How can a binder grip a surface where greasy side chains lie among charged ones? This site on cytidylate kinase, from an unclassified Verrucomicrobiota bacterium, mixes leucine, isoleucine and tyrosine with lysine and glutamate, so covering it risks stripping water from charges without giving them partners. The binder was a nanobody, numbered here sequentially along its chain. Every structure and every effect on binding described below was computed, not measured.

Target sequence: MGNFFVIAVDGGAGTGKSTLSNLLSERKNFLYVETGAHYRALTCLFLENSIAPNEVVAFLKKTPPSIKAKIHNRKSHILVNNKEFELEDLRAADVNANVSHFAAISEVRKCLFQYQRSQVEYARQEKYGGIVLEGRDIGTKIFPESDLKVFLYSDAKIRIARRIQDGEQDLIKQRDKMDANRQEAPLACADDALKLDTGKMCPEEVYEKVISALVCAK

Starting nanobody: QVQLVESGGGSVQAGGSLRLSCAASGSTWIIAIMGWFRQAPGKEREGVAALFVHIDLTYYANSVKGRFTVSLDNAKNTVYLQMNSLKPEDTALYYCAARSPYSEEALDPDLYDYWGQGTQVTVSA

In silico complex, binder last:
Amino acid sequence: MGNFFVIAVDGGAGTGKSTLSNLLSERKNFLYVETGAHYRALTCLFLENSIAPNEVVAFLKKTPPSIKAKIHNRKSHILVNNKEFELEDLRAADVNANVSHFAAISEVRKCLFQYQRSQVEYARQEKYGGIVLEGRDIGTKIFPESDLKVFLYSDAKIRIARRIQDGEQDLIKQRDKMDANRQEAPLACADDALKLDTGKMCPEEVYEKVISALVCAK
Amino acid sequence: QVQLVESGGGSVQAGGSLRLSCAASGSTWIIAIMGWFRQAPGKEREGVAALFVHIDLTYYANSVKGRFTVSLDNAKNTVYLQMNSLKPEDTALYYCAARSPYSEEALDPDLYDYWGQGTQVTVSA
Repeated sequence: MGNFFVIAVDGGAGTGKSTLSNLLSERKNFLYVETGAHYRALTCLFLENSIAPNEVVAFLKKTPPSIKAKIHNRKSHILVNNKEFELEDLRAADVNANVSHFAAISEVRKCLFQYQRSQVEYARQEKYGGIVLEGRDIGTKIFPESDLKVFLYSDAKIRIARRIQDGEQDLIKQRDKMDANRQEAPLACADDALKLDTGKMCPEEVYEKVISALVCAK
Repeated sequence: QVQLVESGGGSVQAGGSLRLSCAASGSTWIIAIMGWFRQAPGKEREGVAALFVHIDLTYYANSVKGRFTVSLDNAKNTVYLQMNSLKPEDTALYYCAARSPYSEEALDPDLYDYWGQGTQVTVSA
């Protein structure tokens, strides 16, 4: 592959975004960027400083954070004030409860927008095969000019029907409610996205569809 | 929204050094790239050096590679241009600039949104 590719992978929780993104990273030497972690890291910063959502703009103006990337094993990790928050901190209950509130703030999104777009230039200059950005609105808001936009979904009725047979309907509804509280952005599917139902496909089938579409997009 | 103030210009003999500073204020969290530009009399403004705020990437014009170094002090929101081994052809009005959108054309002045007023650098033979 002589060209550099930008791929947006959007979808809801449990649709296989990370599995696809890791396959692209491993097999095609793509830089992998997981944008949900960025919003969680800034949420950690705000909570550590006892910043309420209505105080964020003033805080950013007075004490602007340093936001840098640390690349390890073809994955981009966010550093906020030279700190990489641990996974335990990013997944803490207070972060889960608040990330959607902070992520909805325009100035937070503008700050991370610049950071996220910078990863493309880094990957290009460092001669990666491409970059895959995983999120919920990458193909509509962050990189509408992506070479390929992929939207992963799983039919909720099919998921519920499978779980009713096992008595798990309440768990699915509780997980979906928890995922909504943990969302960094409203889910958005670009009009020109390749839409894949991952409830009907194994990871290898999803990967092969994406690779086939990528060759045709260029 | 973003204000840029340069300092550190002056006169120096060929072979000497100067360090330019550019302090940024205002909505600095939206800045993605900071750059240094220069304009000699009768010439177009040209890119000298640029620094990506969020990643470890810098660009230099071929005419200054190895002699000039751009750096950032995040705590002070200040970008520096260290200019060593100065030549008479480095004589110009030097501008600090900043931009929000990333692009691969880091030294294109038309892509920069915010500009300082400039600081004069004069290098005598």

In the starting model, the binder's CDR1 loop placed W29 against target L60, K61, E107 and C111. From CDR2, H54 lay against target Q114 and Y115, I55 against S118 and Y122, and L57 against E121, Y122 and Q125. CDR3 laid Y102 across target Q114, R117 and S118. Each variant was compared with the template, the best design up to that point.

The first variant, V53D with L57R in CDR2, ranked far worse. V53 had hydrogen-bonded through its backbone to target K68, and L57 had supplied nonpolar packing. Charges may have been costly to bury here, but no reliable complex emerged to show it.

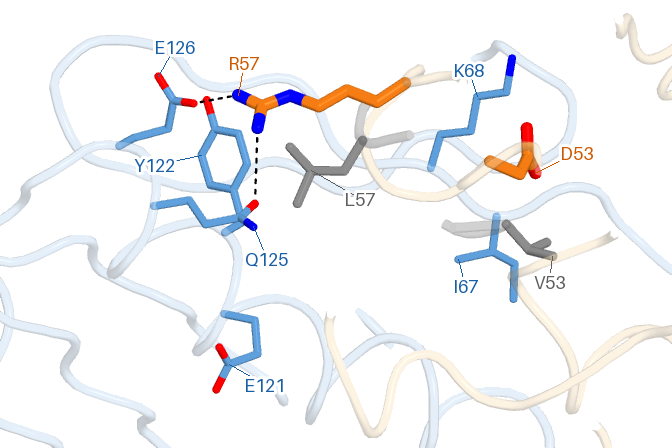
V53D and L57R near target K68, E121 and Y122, with old side chains gray, new ones orange and target residues blue. These views use one predicted model apiece and draw its polar contacts as dashes; the description keeps to bonds found in a majority of the models.

Predicted affinity also fell sharply with W29F, H54F and S100N. Phenylalanine could make neither the hydrogen bond from W29 to target E107 nor the side-chain bond from H54 to the target I67 backbone. S100, in CDR3, had only grazed target Q114. The binder's placement was uncertain, and no single change could be blamed.

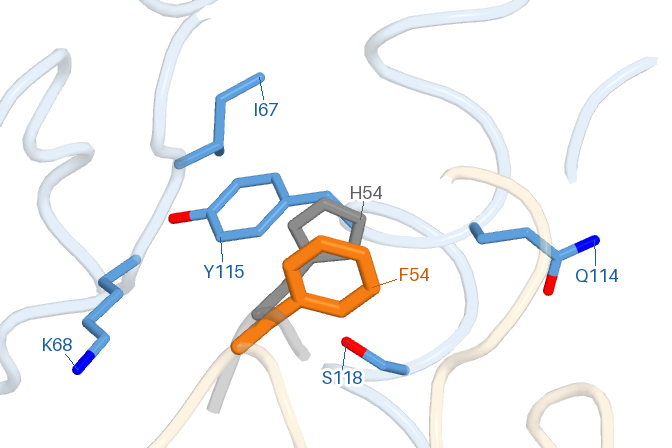
H54F beside target I67, Q114 and Y115.

H54V, L57R and Y102G scored far below the template, which remained the starting design. The changes removed rings that had rested on target Q114 and put a charge in place of leucine. Lost packing was a plausible cause, though the model settled on no dependable arrangement.

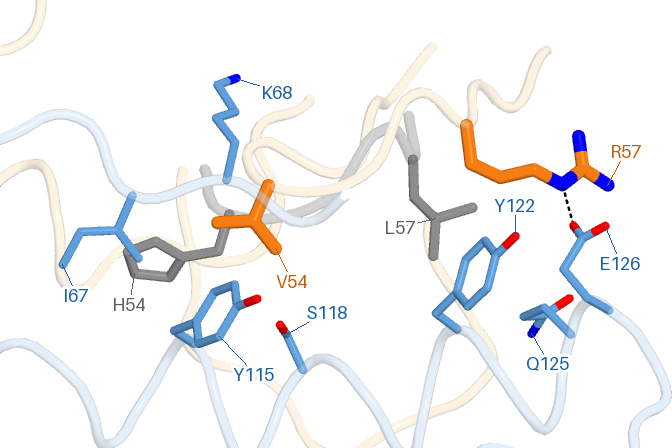
H54V and L57R with target I67, Y115, Y122 and Q125.

W29F, H54F and I55V together were predicted to be beneficial and became the template. F29 rested on target C111. F54 packed against target I67, Q114 and Y115 while keeping the main-chain hydrogen bond to A69, and V55 still covered target S118 and Y122. Binder D56 gained a salt bridge to target K68 as V53 lost its bond there. Both phenylalanines had appeared in the second variant, so the different outcome lay in adding I55V, omitting S100N, or both.

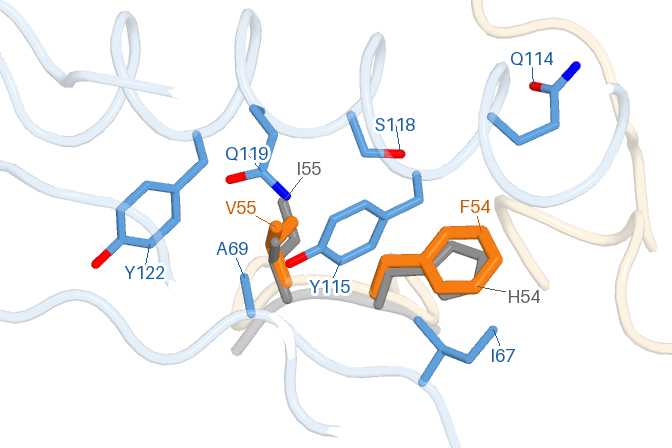
H54F and I55V among target I67, A69, Y115, S118 and Y122.

With I30L and Y102F, predicted affinity rose, and both were kept. In CDR1, I30 had only brushed target Q114, whereas L30 packed against target K110 and C111. Leucine branches farther from the backbone, which may have helped it reach the cysteine and the lysine's hydrocarbon stem. Binder position 102 made only glancing contact just before and after this change.

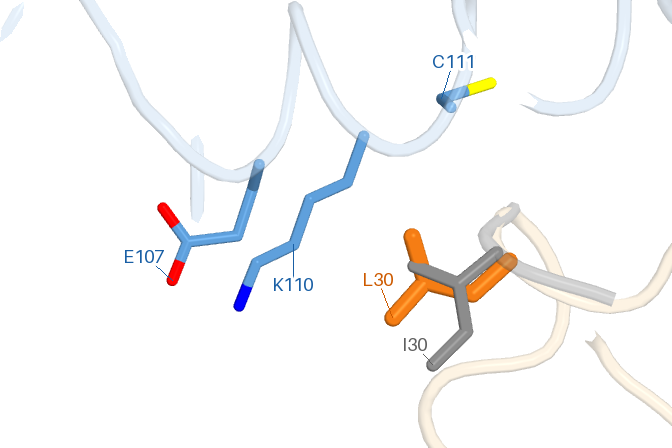
I30L near target E107, K110 and C111.

The CDR3 changes S100D, P101E and E105S ranked better and were carried forward. D100 formed a salt bridge with target K110, and E101 packed on target Q114, which proline had merely skimmed. Position 105 had no lasting contact either way. Binder F29 also moved from target E107 toward P65 and I67, and F54 reached target C111, so the gain could have reflected charge pairing, better-seated rings, or both.

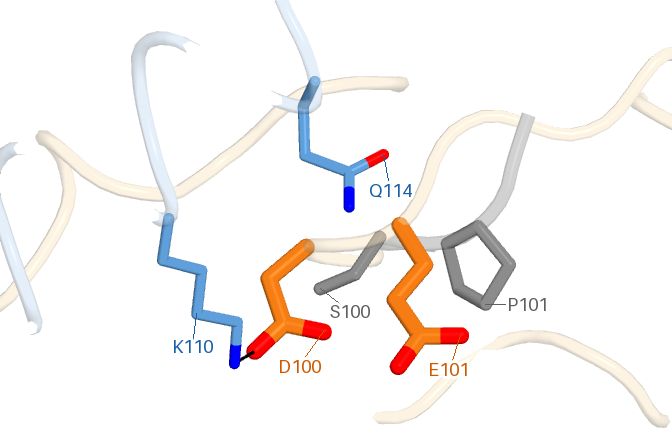
S100D and P101E with target K110 and Q114.

F54L with L57N was predicted to be strongly deleterious, and the binder could not be placed reliably. F54 had spanned target I67, C111, Q114 and Y115. Leucine may have been a poor substitute for that flat ring, and short, polar asparagine a poor cover for target Y122.

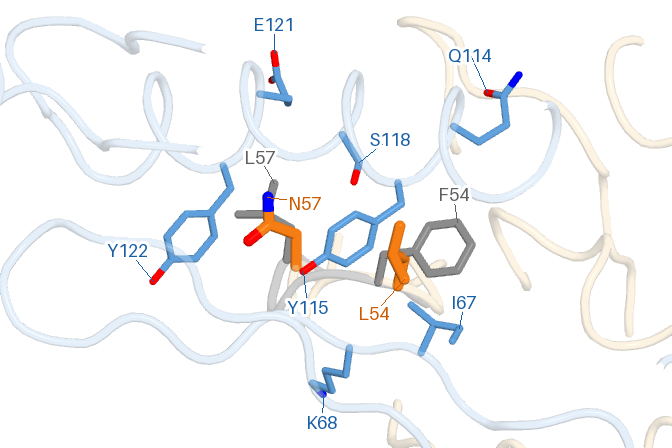
F54L and L57N, laid onto the earlier design's pose, near target I67, Y115 and Y122.

G26D, D56Q and F102R scored below the template. Neutral Q56 gave up the salt bridge to target K68. F102 had by then settled against target S118 and E121, with a backbone hydrogen bond to Q114, but R102 held no consistent contact. The bridge from D100 to target K110 also went, while CDR1 position 26 stayed peripheral. Any of the losses could have contributed.

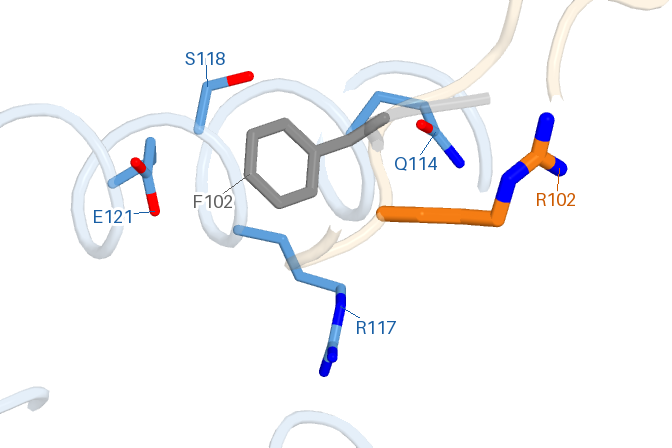
F102R beside target Q114, R117, S118 and E121.

Predicted affinity fell steeply for F29Y with L57E. Y29 touched target L60 and K61 but left P65, I67 and C111, perhaps because its hydroxyl was unwelcome in that nonpolar patch. E57 stopped packing on target E121 and sat near target E126, where like charges probably repelled.

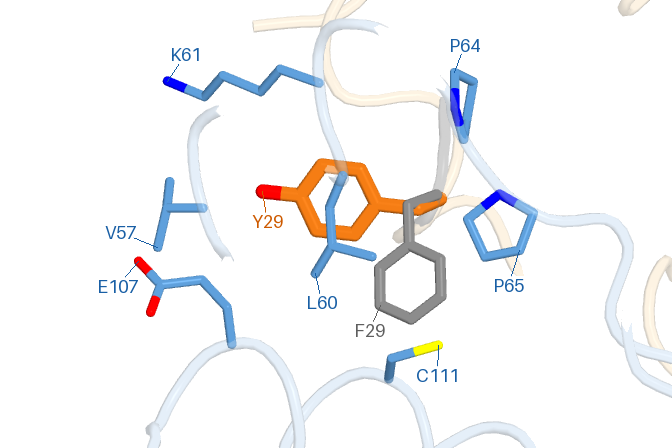
F29Y among target L60, K61, P65 and C111.

T28M, F54V and E101R ranked far worse, yielding no trustworthy complex. T28 had been marginal in CDR1, while F54 and E101 had both packed on target Q114. Valine may have left the ring's space unfilled, and arginine brought positive charge toward a target helix bearing K110 and R117.

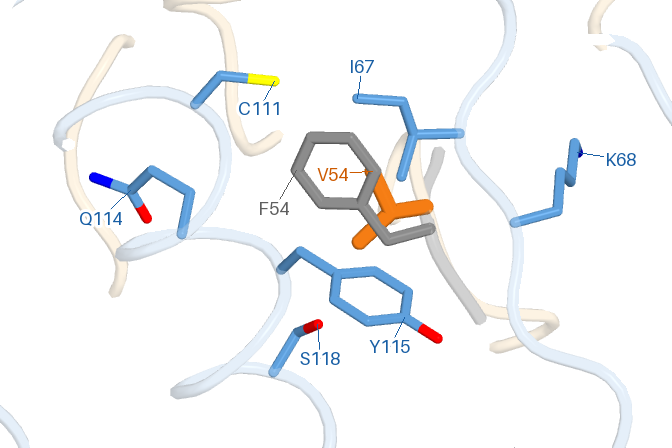
F54V with target I67, C111, Q114 and Y115.

The combination of F52M, F54P and E101G likewise scored far below the template, with no well-defined binding geometry. In CDR2, F52 had leaned on target E121. Proline at 54 removed the aromatic ring and the backbone NH, possibly disturbing the main-chain pairing with target A69, and glycine left no side chain to meet target Q114.

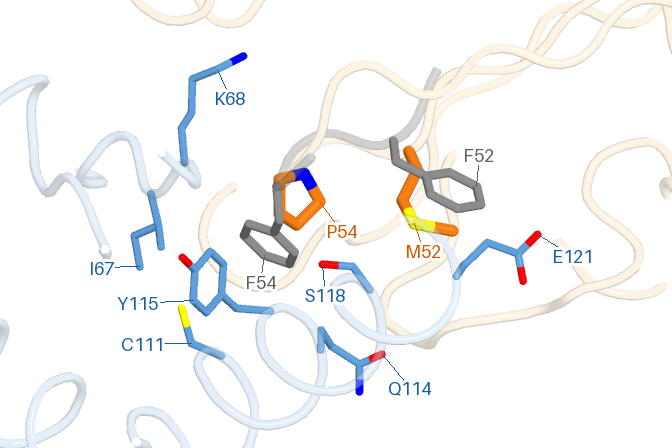
F54P and F52M near target I67, Y115, S118 and E121.

S27Q and A32N, both in CDR1, were predicted to be deleterious as a pair. Yet both turned faint contacts into packing, Q27 on target K61 and N32 on target Q114. Binder E104 drew away from target E121, but the contacts did not clearly explain the result.

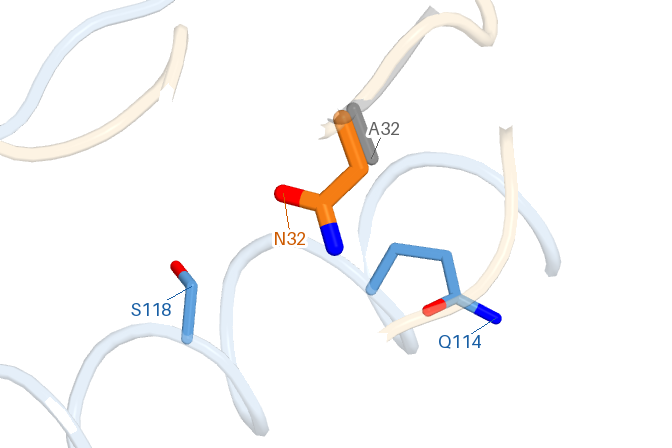
A32N beside target Q114 and S118.

T28D with E101L ranked worse. Position 28 still only grazed target P64, while L101 largely lost touch with target Q114. The bridge from D100 to target K110 and the contact of F54 with target C111 also disappeared, suggesting that the effects spread beyond the changed residues.

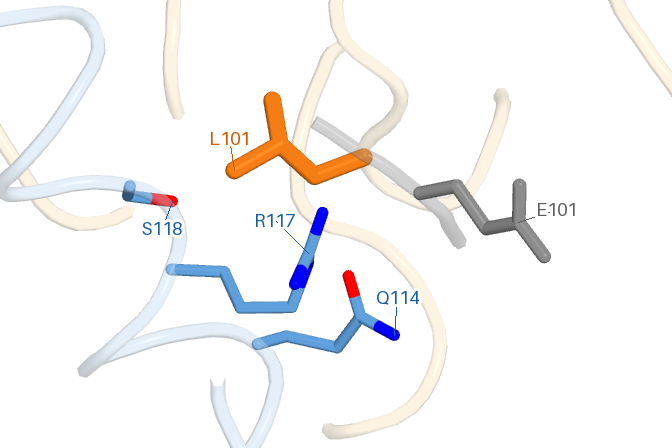
E101L, with the old binder laid onto the new pose, near target Q114, R117 and S118.

F52A with E104S scored above the template and replaced it. In CDR3, S104 kept packing on target E121 without setting a negative charge beside it. A52 no longer engaged the target, and V55 gained contact with target Q119. Relief of repulsion was a plausible explanation, though neither change was tested alone. The gain came despite losing the bridge from D100 to target K110 and a hydrogen bond from binder Y59 to target E121.

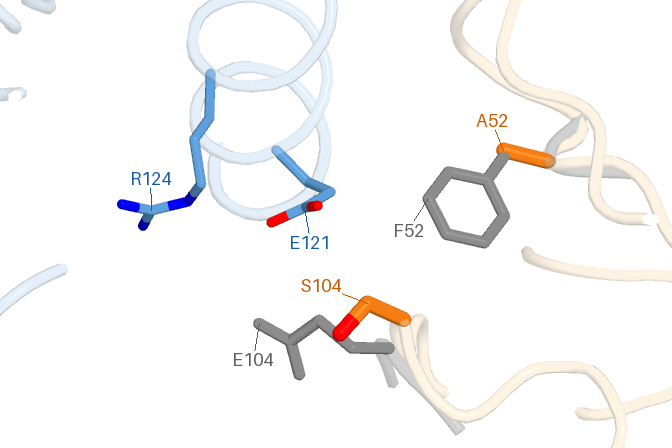
E104S and F52A with target E121 and R124.

Predicted affinity fell with L30E, D56E and E101L. E56 preserved the salt bridge to target K68, but E30 abandoned target K110 and C111, and L101 came away from target Q114. F29 and F54 each lost some packing too, so reduced surface contact seemed a likelier cause than the longer acid at 56.

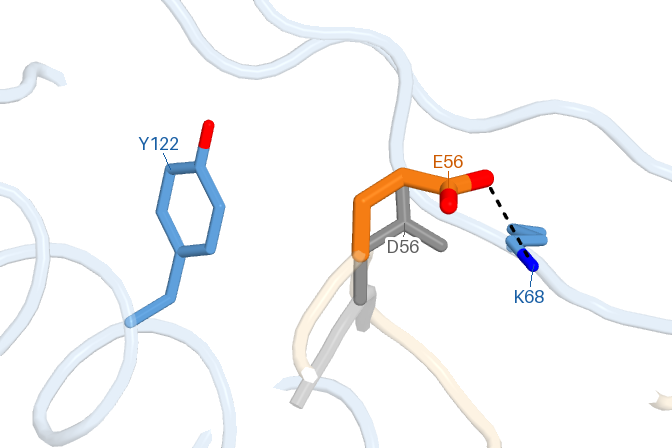
D56E beside target K68 and Y122.

The best design overall carried W29F, I30L, F52A, H54F, I55V, S100D, P101E, Y102F, E104S and E105S. It ranked far better than the start, and its interface was predicted with confidence.

Final sequence: QVQLVESGGGSVQAGGSLRLSCAASGSTFLIAIMGWFRQAPGKEREGVAALAVFVDLTYYANSVKGRFTVSLDNAKNTVYLQMNSLKPEDTALYYCAARDEFSSSALDPDLYDYWGQGTQVTVSA

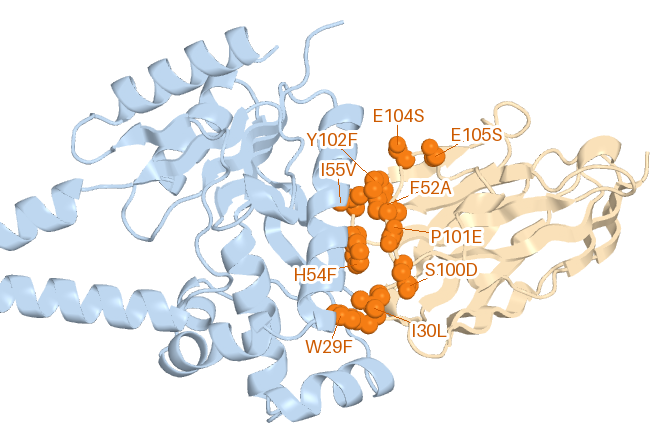
The whole final complex, with the target pale blue, the binder pale orange and side chains that differ from the start as orange spheres.

The predictions favored a nonpolar core: binder F54 against target I67, C111, Q114 and Y115, with its backbone paired to A69; F29 and L30 around target C111; and V55 and L57 on target Y122. Around it, they favored an acid at binder position 56 facing target K68, E101 on target Q114, F102 near target S118, and a small neutral residue at 104 beside target E121. The salt bridge to target K110 appeared dispensable. Variants ranked worse when they carried aliphatic residues or proline at binder position 54, polar or charged residues at 57, tyrosine at 29, glutamate at 30, or a replacement for E101. Because changes always came in groups, each of these preferences remained an inference.